Nanobody substitutions against an AlpA family regulator

The target is an AlpA family transcriptional regulator from Pseudomonadota.

Target sequence: MNPSNSGAPAQRESFLRLPAVEQQTGLKKSAIYAGAKVGRFPQPVRLSRRCVVWRDSEIQQWIAERVAASQAPNATNSGAMLK

Starting nanobody, numbered sequentially along the chain: QVQLVESGGGSVQPGGSLRLSCVVSGYSFSKFIMGWFRQVPGKGLEWVSGISGSTGSTYYADSVKGRFTISQDNAKNTVYLQMNSLKPEDTAMYYCAAYRLFGEENYIIAYWGKGTQVTVSS

Backbone model:
């Protein structure tokens, strides 16, 4: 299974519809599409005239990268100071 | 074990025509949509055309409408893409895919062939 939209498709590949992407990422539709337009969120793939989906592997990679960023040193340590 | 095998790619001059074929095994056309996709190295997959196995309805991306025609032959388990008036920007690896859009799951499984290269030289 290819981990990115720019790679050749794997023989068997899984895609998520928008509701599942919203549920798994916590983002709403507008943020998902805005992020995709500027390259900060995985690009959708159109499977038909009316069906736009995301490669599951890219969504999981994006989630893992966000989790890793929230745990990086100095990611944020000012939350207590703001109060 | 769904298997899809594309053929019919090749090199052609601008304005030329090619016909791609996709032979499917281990899969019932009547339950699924067959689609053609293309990819330029380093770019994302681009949907080109689809045909519903259950209704025979056909769909096309705006970039290929009027030039490409998708069809199927259920007796041969084969999907075709007739590509006319080819342009250099049609150069890509073309993939056949089988997938299901009906059903209420948020998770779609797609089966892909290995691709067939189309090159339109100018």
């Amino acid at each position: 299974m290819n981990p990115s939209n720019s790679g050749a498709p794997a023989q068997r590949e899984s895609f998520l519809r928008l509701p599942a992407v919203e549920q798994q990422t916590g983002l709403k539709k507008s943020a998902i599409y805005a992020g995709a337009k500027v390259g900060r969120f995985p690009q959708p793939v159109r499977l038909s005239r009316r069906c736009v989906v995301w490669r599951d592997s890219e969504i999981q990679q994006w989630i893992a990268e966000r989790v890793a960023a929230s745990q990086a040193p100095n990611a944020t340590n000012s939350g207590a100071m703001l109060k | 074990q769904v298997q899809l095998v594309e053929s019919g790619g090749g090199s052609v001059q601008p304005g030329g025509s090619l016909r791609l074929s996709c032979v499917v095994s281990g899969y019932s056309f009547s339950k699924f949509i067959m689609g053609w996709f293309r990819q330029v190295p380093g770019k994302g997959l681009e949907w080109v055309s689809g045909i519903s196995g259950s209704t025979g309805s056909t769909y096309y991306a705006d970039s290929v409408k009027g030039r490409f025609t998708i069809s199927q032959d259920n007796a041969k388990n084969t999907v075709y893409l007739q590509m006319n008036s080819l342009k250099p920007e049609d150069t890509a690896m073309y993939y056949c895919a089988a997938y299901r859009l009906f059903g209420e799951e948020n998770y779609i499984i797609a089966y892909w062939g290995k691709g067939t290269q189309v090159t339109v030289s100018s």

Every structure and every effect on binding described here is computed, not measured.

1. Is binding better after Y99L, in the binder's CDR3 loop? No, it is predicted to be far worse. Y99 rests against target L47 and hydrogen-bonds to its backbone, whereas the mutant cannot be placed reliably on the target. Leucine has no hydroxyl to make that bond, which may matter in this particular sequence. The starting design stays.

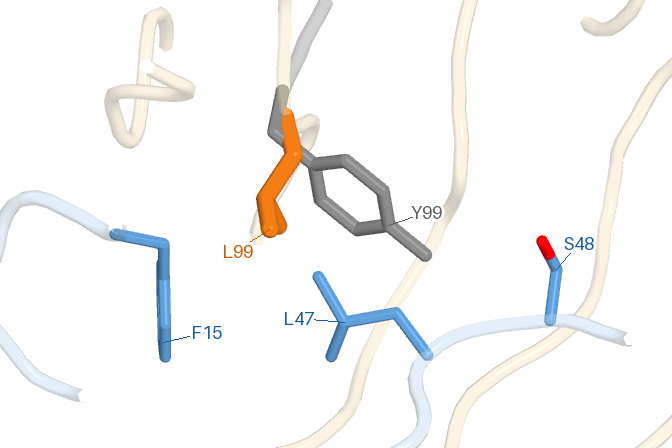
Y99L near target F15, L47 and S48, with the old side chain in gray, the new one in orange and target residues in blue. Each close-up shows one of several predicted models, with close polar atoms joined by dashes; the discussion ignores those that don't recur across predictions.

2. Imagine the starting design with Y59F, Y99M and N106Y. How would its affinity compare? Predicted affinity is far lower, and the mutant is dropped. Y59, in CDR2, only grazes target R49, while N106, in CDR3, shares a backbone hydrogen bond with target R17 and lies against A20. The mutant puts a bulky ring at 106 and removes the hydroxyls at 59 and 99, but with no dependable pose their effects cannot be separated.

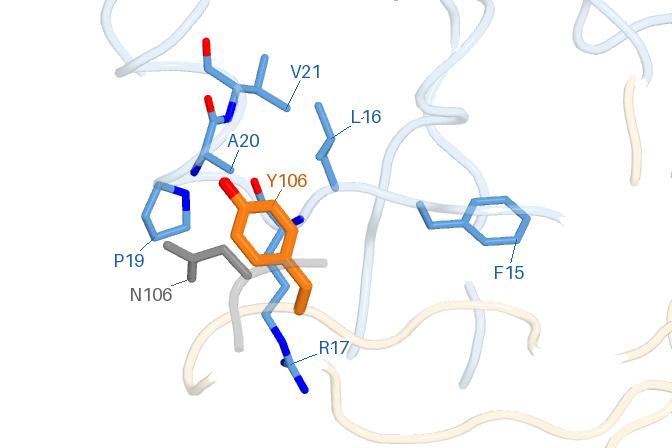
N106Y, overlaid on the earlier pose, beside target R17, P19 and A20.

3. Is the A110R mutant a stronger binder? No, it is modelled as a much weaker one, so alanine stays. A110 pairs its backbone with that of target E13 and sets its methyl group against F15. The mutant's position is uncertain, but a long, charged arginine plausibly fits poorly where the chains run so close together.

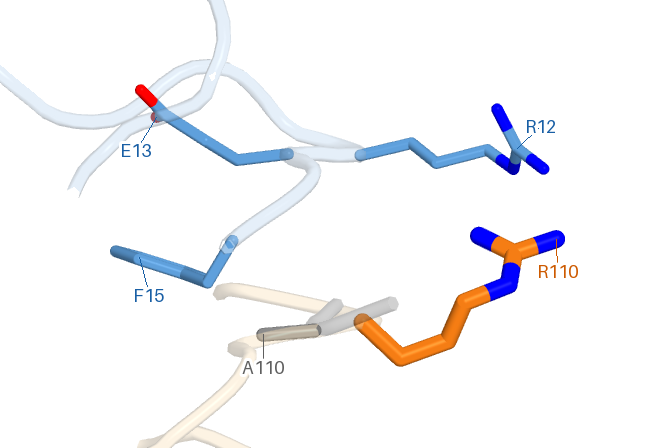
A110R, overlaid on the earlier pose, with target R12, E13 and F15.

4. With G103I, is binding tightened or loosened? Loosened, going by the prediction, and glycine is retained. G103 makes only glancing contact with target R17, too little to explain the loss, and the mutant has no clear placement. A branched, hydrophobic side chain may suit the shape or exposure of this part of CDR3 poorly.

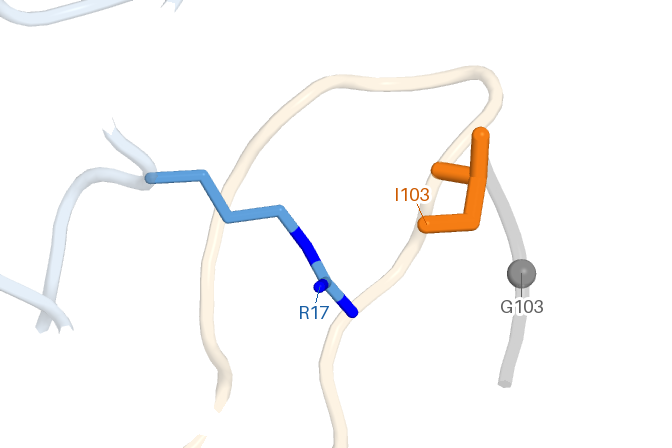
G103I, superimposed on the earlier pose, next to target R17.

5. Is binding better after Y59Q, N106I and Y107L together? No, the computed binding is far worse, and none is kept. Y107 hydrogen-bonds to target S14 and leans on S14 and L16, next to N106's backbone link with target R17. Both loop residues become aliphatic, while position 59 loses its ring near target R49. The resulting complex is too uncertain to show which change is responsible.

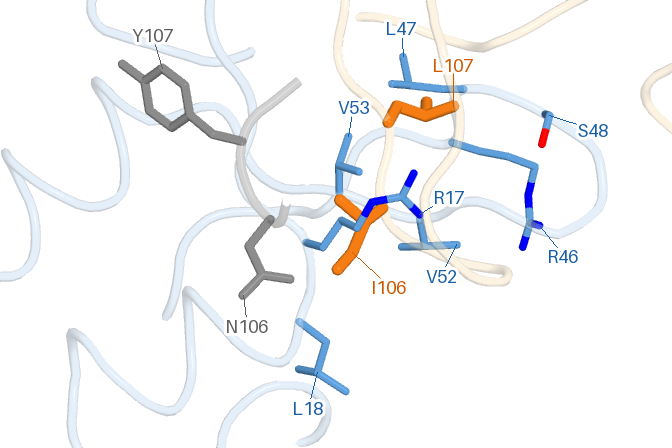
Y107L and N106I, overlaid on the earlier pose, with target R17, L18, R46 and L47.

6. Suppose only Y59W and N106V distinguish a mutant from the starting design. How does its affinity compare? It is expected to be much lower, so both are discarded. Tryptophan enlarges a residue that just brushes target R49. Valine branches close to the backbone and might disturb the pairing of binder position 106 with target R17, though no trustworthy pose emerges to support this.

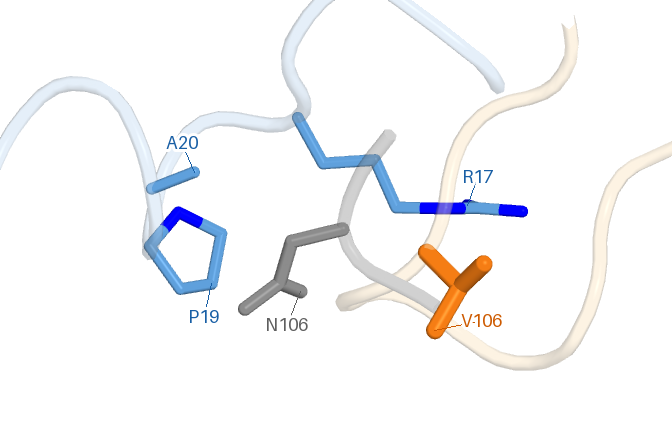
N106V, set onto the earlier pose, near target R17, P19 and A20.

7. Does combining Y59W, I108H and A110R make a stronger binder? No, a far weaker one is predicted, with no settled position on the target. The original I108 bonds to the backbone of target F15 and packs against R17 and L47, where polar histidine may be a poor substitute. However, A110R is already damaging alone, so this says little about the other two. All three are left behind.

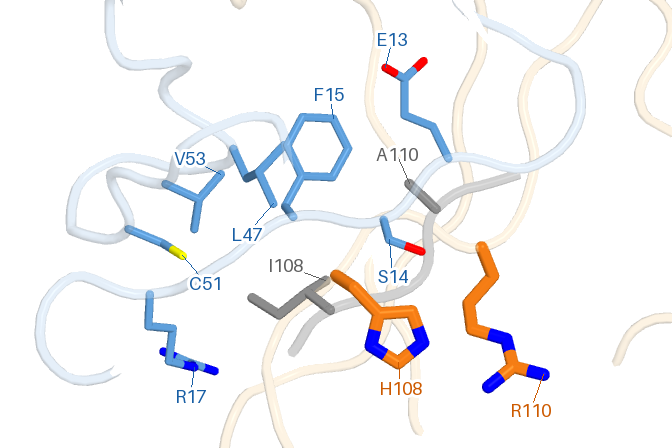
I108H and A110R, overlaid on the earlier pose, among target E13, F15, R17 and L47.

8. Do Y99H and I108F tighten or loosen binding? They loosen it greatly in the prediction and are not carried forward. Both original residues touch target L47, so the mutant reshapes two parts of the surface around that leucine. A rigid phenyl ring may not fit the space that isoleucine fills, but the new contacts are unreliable and neither substitution is isolated.

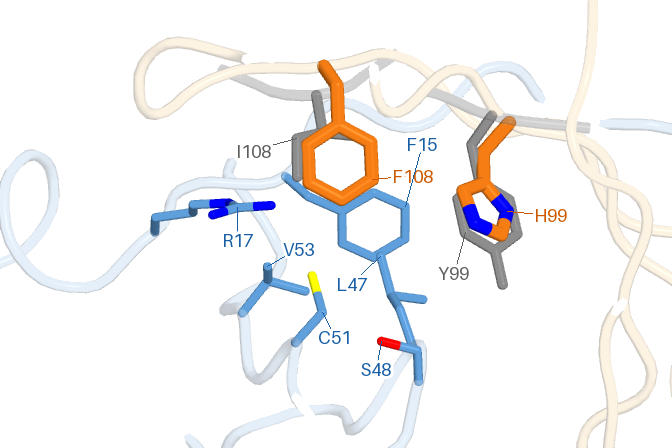
I108F and Y99H with target F15, R17, L47 and V53.

9. Is binding improved by L101D and I108K? No, it is computed to be much worse, and the starting design stands. L101 lies against target L47 and C51, with its backbone bonded to R17, and I108 also covers target L47. No convincing complex forms in the model. A likely reason is the cost of burying charged groups against a hydrophobic patch.

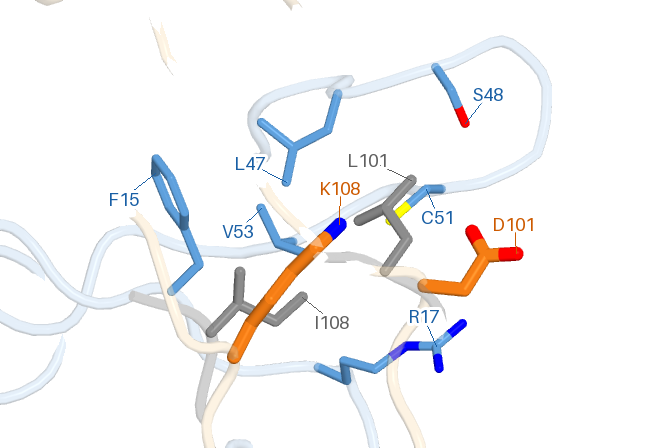
I108K and L101D near target F15, R17, L47 and C51.

10. Picture the starting design with just Y99D and Y107I. Where does its affinity fall? Far below that of the starting design, by prediction, so the pair is rejected. The two tyrosines hydrogen-bond to the target's L47 backbone and to S14, respectively, and their replacements cannot be located with confidence. Aspartate could be unfavorable beside target L47, although this mutant cannot apportion the loss.

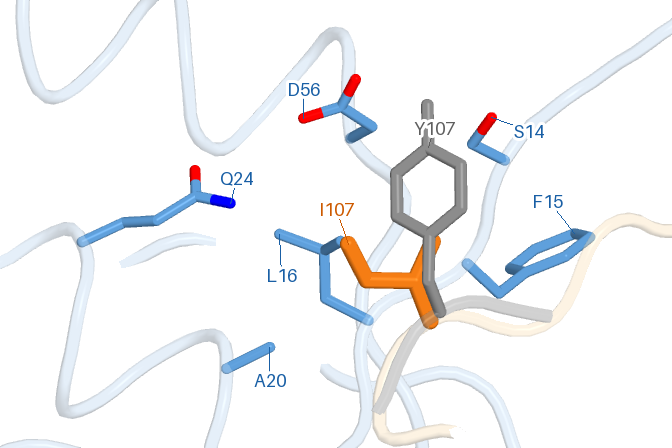
Y107I with target S14, F15, L16 and A20.

11. Is the mutant carrying I33E, E105T and Y107I a stronger binder? Yes, it is predicted to be stronger and becomes the best design so far. I107 gives up tyrosine's contacts with target S14 but still packs against L16. T105 only skims target R17, losing E105's backbone hydrogen bond, and position 33, in CDR1, has no consistent target contact before or after. Elsewhere, binder V2 and Q3 gain hydrogen bonds to the backbone of target A10 and G7, while binder Q39 loses its bond to target S6 and binder L45 and Y95 leave target P9. No single substitution can take the credit, but the tolerance of Y107I here points toward Y99D as the problem in the previous mutant.

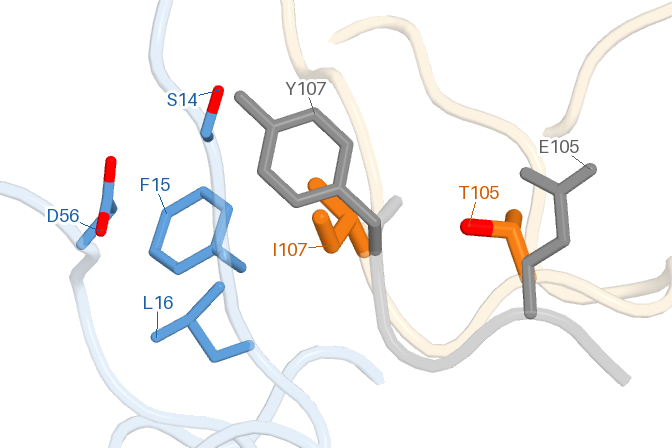
Y107I and E105T with target S14, F15, L16 and D56.

12. With N106P, I109F and Y111F added to this new design, is binding tighter or looser? Much looser, as modelled, and none is adopted. N106 now rests against target R17 and P19 and keeps its backbone bond to R17. Binder I109 touches target R12 and S14, and Y111 also touches R12. Proline lacks a backbone NH and restricts the loop's shape, so it may upset the pairing, but the pose is unresolved and either phenylalanine could contribute.

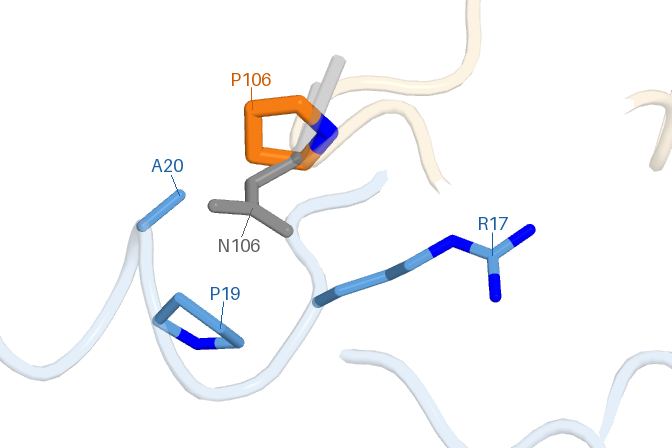
N106P beside target R17, P19 and A20.

13. Is binding better after Y99D, L101F and N106Q? No, the prediction is far worse, leaving the best design so far unchanged. The mutant brings a charge to Y99's place by target L47, a ring to L101's place by target L47 and C51, and a longer amide to N106's place by target R17. It has no reliable binding arrangement. Aspartate at 99 is again a suspect, though never tested alone.

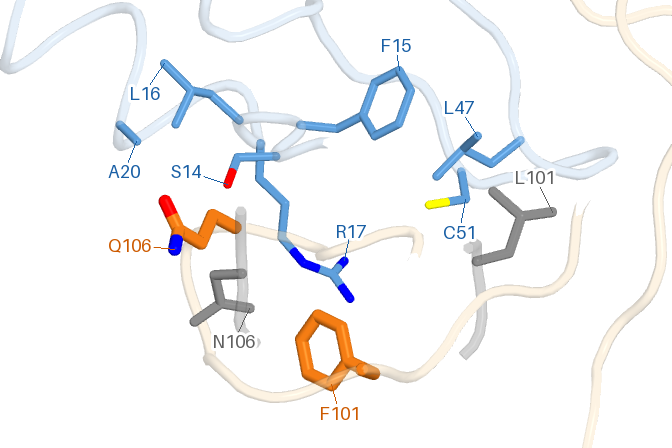
N106Q and L101F with target R17, A20, L47 and C51.

14. Imagine the best design so far with only A110S and Y111R changed. How would its affinity compare? The computed affinity is far lower, and both are set aside. Serine adds a polar group where alanine meets target F15, and arginine brings positive charge where tyrosine lies against target R12. Poorer packing and charge repulsion are both reasonable guesses, but the mutant's placement is too doubtful to decide.

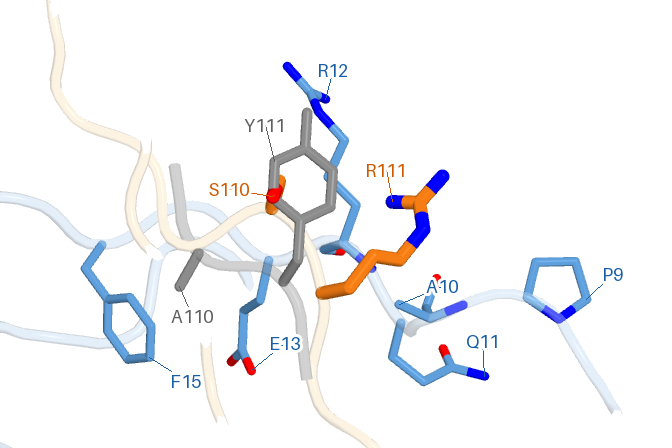
A110S and Y111R, overlaid on the earlier pose, along target A10, R12, E13 and F15.

15. Does Y99L, made now in the best design so far, give a stronger binder? Yes, a far stronger one is predicted, and the substitution is kept. Tyrosine's hydrogen bond to the backbone of target L47 disappears, leucine only just reaches that residue, and binder L101 stops packing against target C51. These lost contacts do not explain the gain. The same substitution fares very badly in the first mutant, so its effect depends on the background, which now includes I33E, E105T and Y107I.

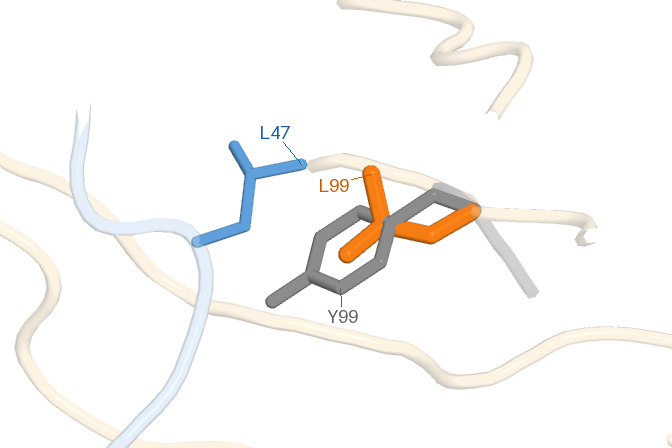
Y99L next to target L47.

16. With F102D and G103K, is binding tightened or loosened? Tightened, according to the prediction, and both are carried forward. Neither position holds a lasting target contact before or after. Nearby, binder N106 gains a hydrogen bond to target R17, while binder I109 loses its packing against target S14. The effect seems indirect: charged side chains may suit an exposed stretch of loop, which would agree with the poor result for G103I. Their separate contributions are unknown.

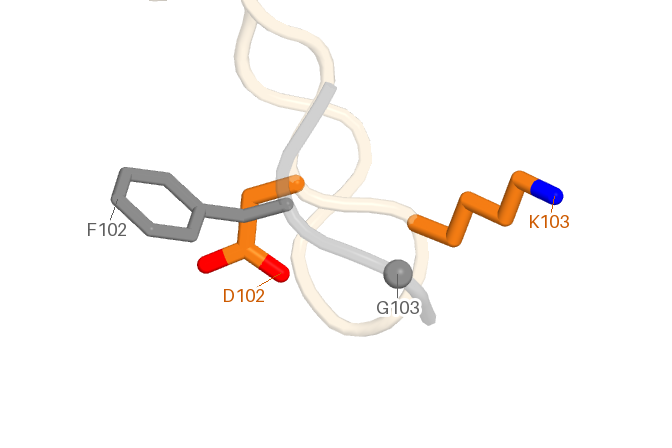
F102D and G103K, with no target residue near enough to be drawn.

17. Is binding better after I107V? Not better; it is predicted to be about the same, so isoleucine remains. I107 packs against target L16, whereas the shorter valine lightly brushes target S14, F15 and L16. Losing a little packing here seems to cost little, perhaps because both residues are branched and suit an extended backbone.

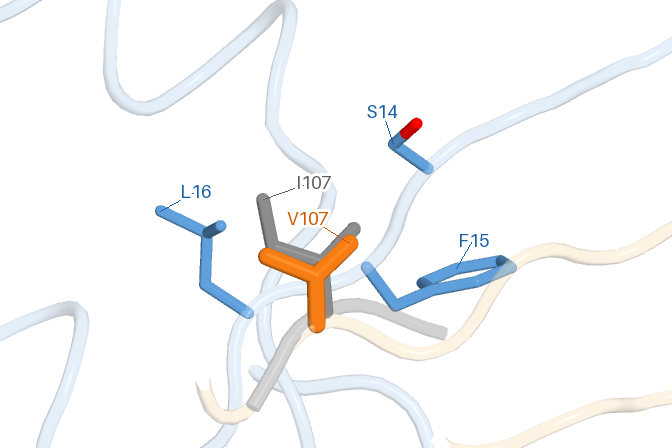
I107V beside target S14, F15 and L16.

The best design overall is mutant 16, which carries I33E, Y99L, F102D, G103K, E105T and Y107I. It is predicted to bind far better than the starting nanobody, and its interface is modelled with confidence.

Final sequence: QVQLVESGGGSVQPGGSLRLSCVVSGYSFSKFEMGWFRQVPGKGLEWVSGISGSTGSTYYADSVKGRFTISQDNAKNTVYLQMNSLKPEDTAMYYCAALRLDKETNIIIAYWGKGTQVTVSS

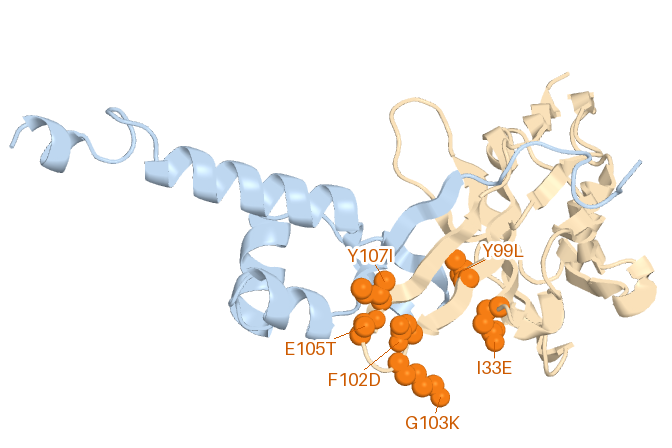
The whole final complex, with the target in pale blue, the binder in pale orange and side chains that differ from the start as orange spheres.

What does this target want from a binder? The predictions favor an extended stretch that pairs with its strand, backbone to backbone: binder N106, I108, A110 and W112 bond to target R17, F15, E13 and Q11, respectively. The favored side chains are a small alanine at 110 and an aromatic tryptophan at 112 against target F15, an aliphatic isoleucine at 108, and an asparagine at 106 that makes a further bond to target R17. Between them, position 107 accepts isoleucine or valine beside target L16, while binder I109 and Y111 lie against target R12.

The models also keep target L47 under hydrophobic cover from binder F37, W47 and I108. At the edges, binder V2 and Q3 hold the target's N-terminal loop, and binder D62 forms a salt bridge with target R49. None of these framework positions is varied, so their importance is inferred from contacts alone.

The predictions argue against arginine at 110 and isoleucine at 103. Less directly, since these substitutions come in groups, they discourage replacing N106 or I108, placing charges around target L47, or putting positive charge beside target R12. They favor charged or polar residues at 33, 102, 103 and 105, in the combinations tried, where there is little direct contact. Leucine at 99 is favored only with I33E, E105T and Y107I in place, so a substitution that fails in one background can be worth trying again in another.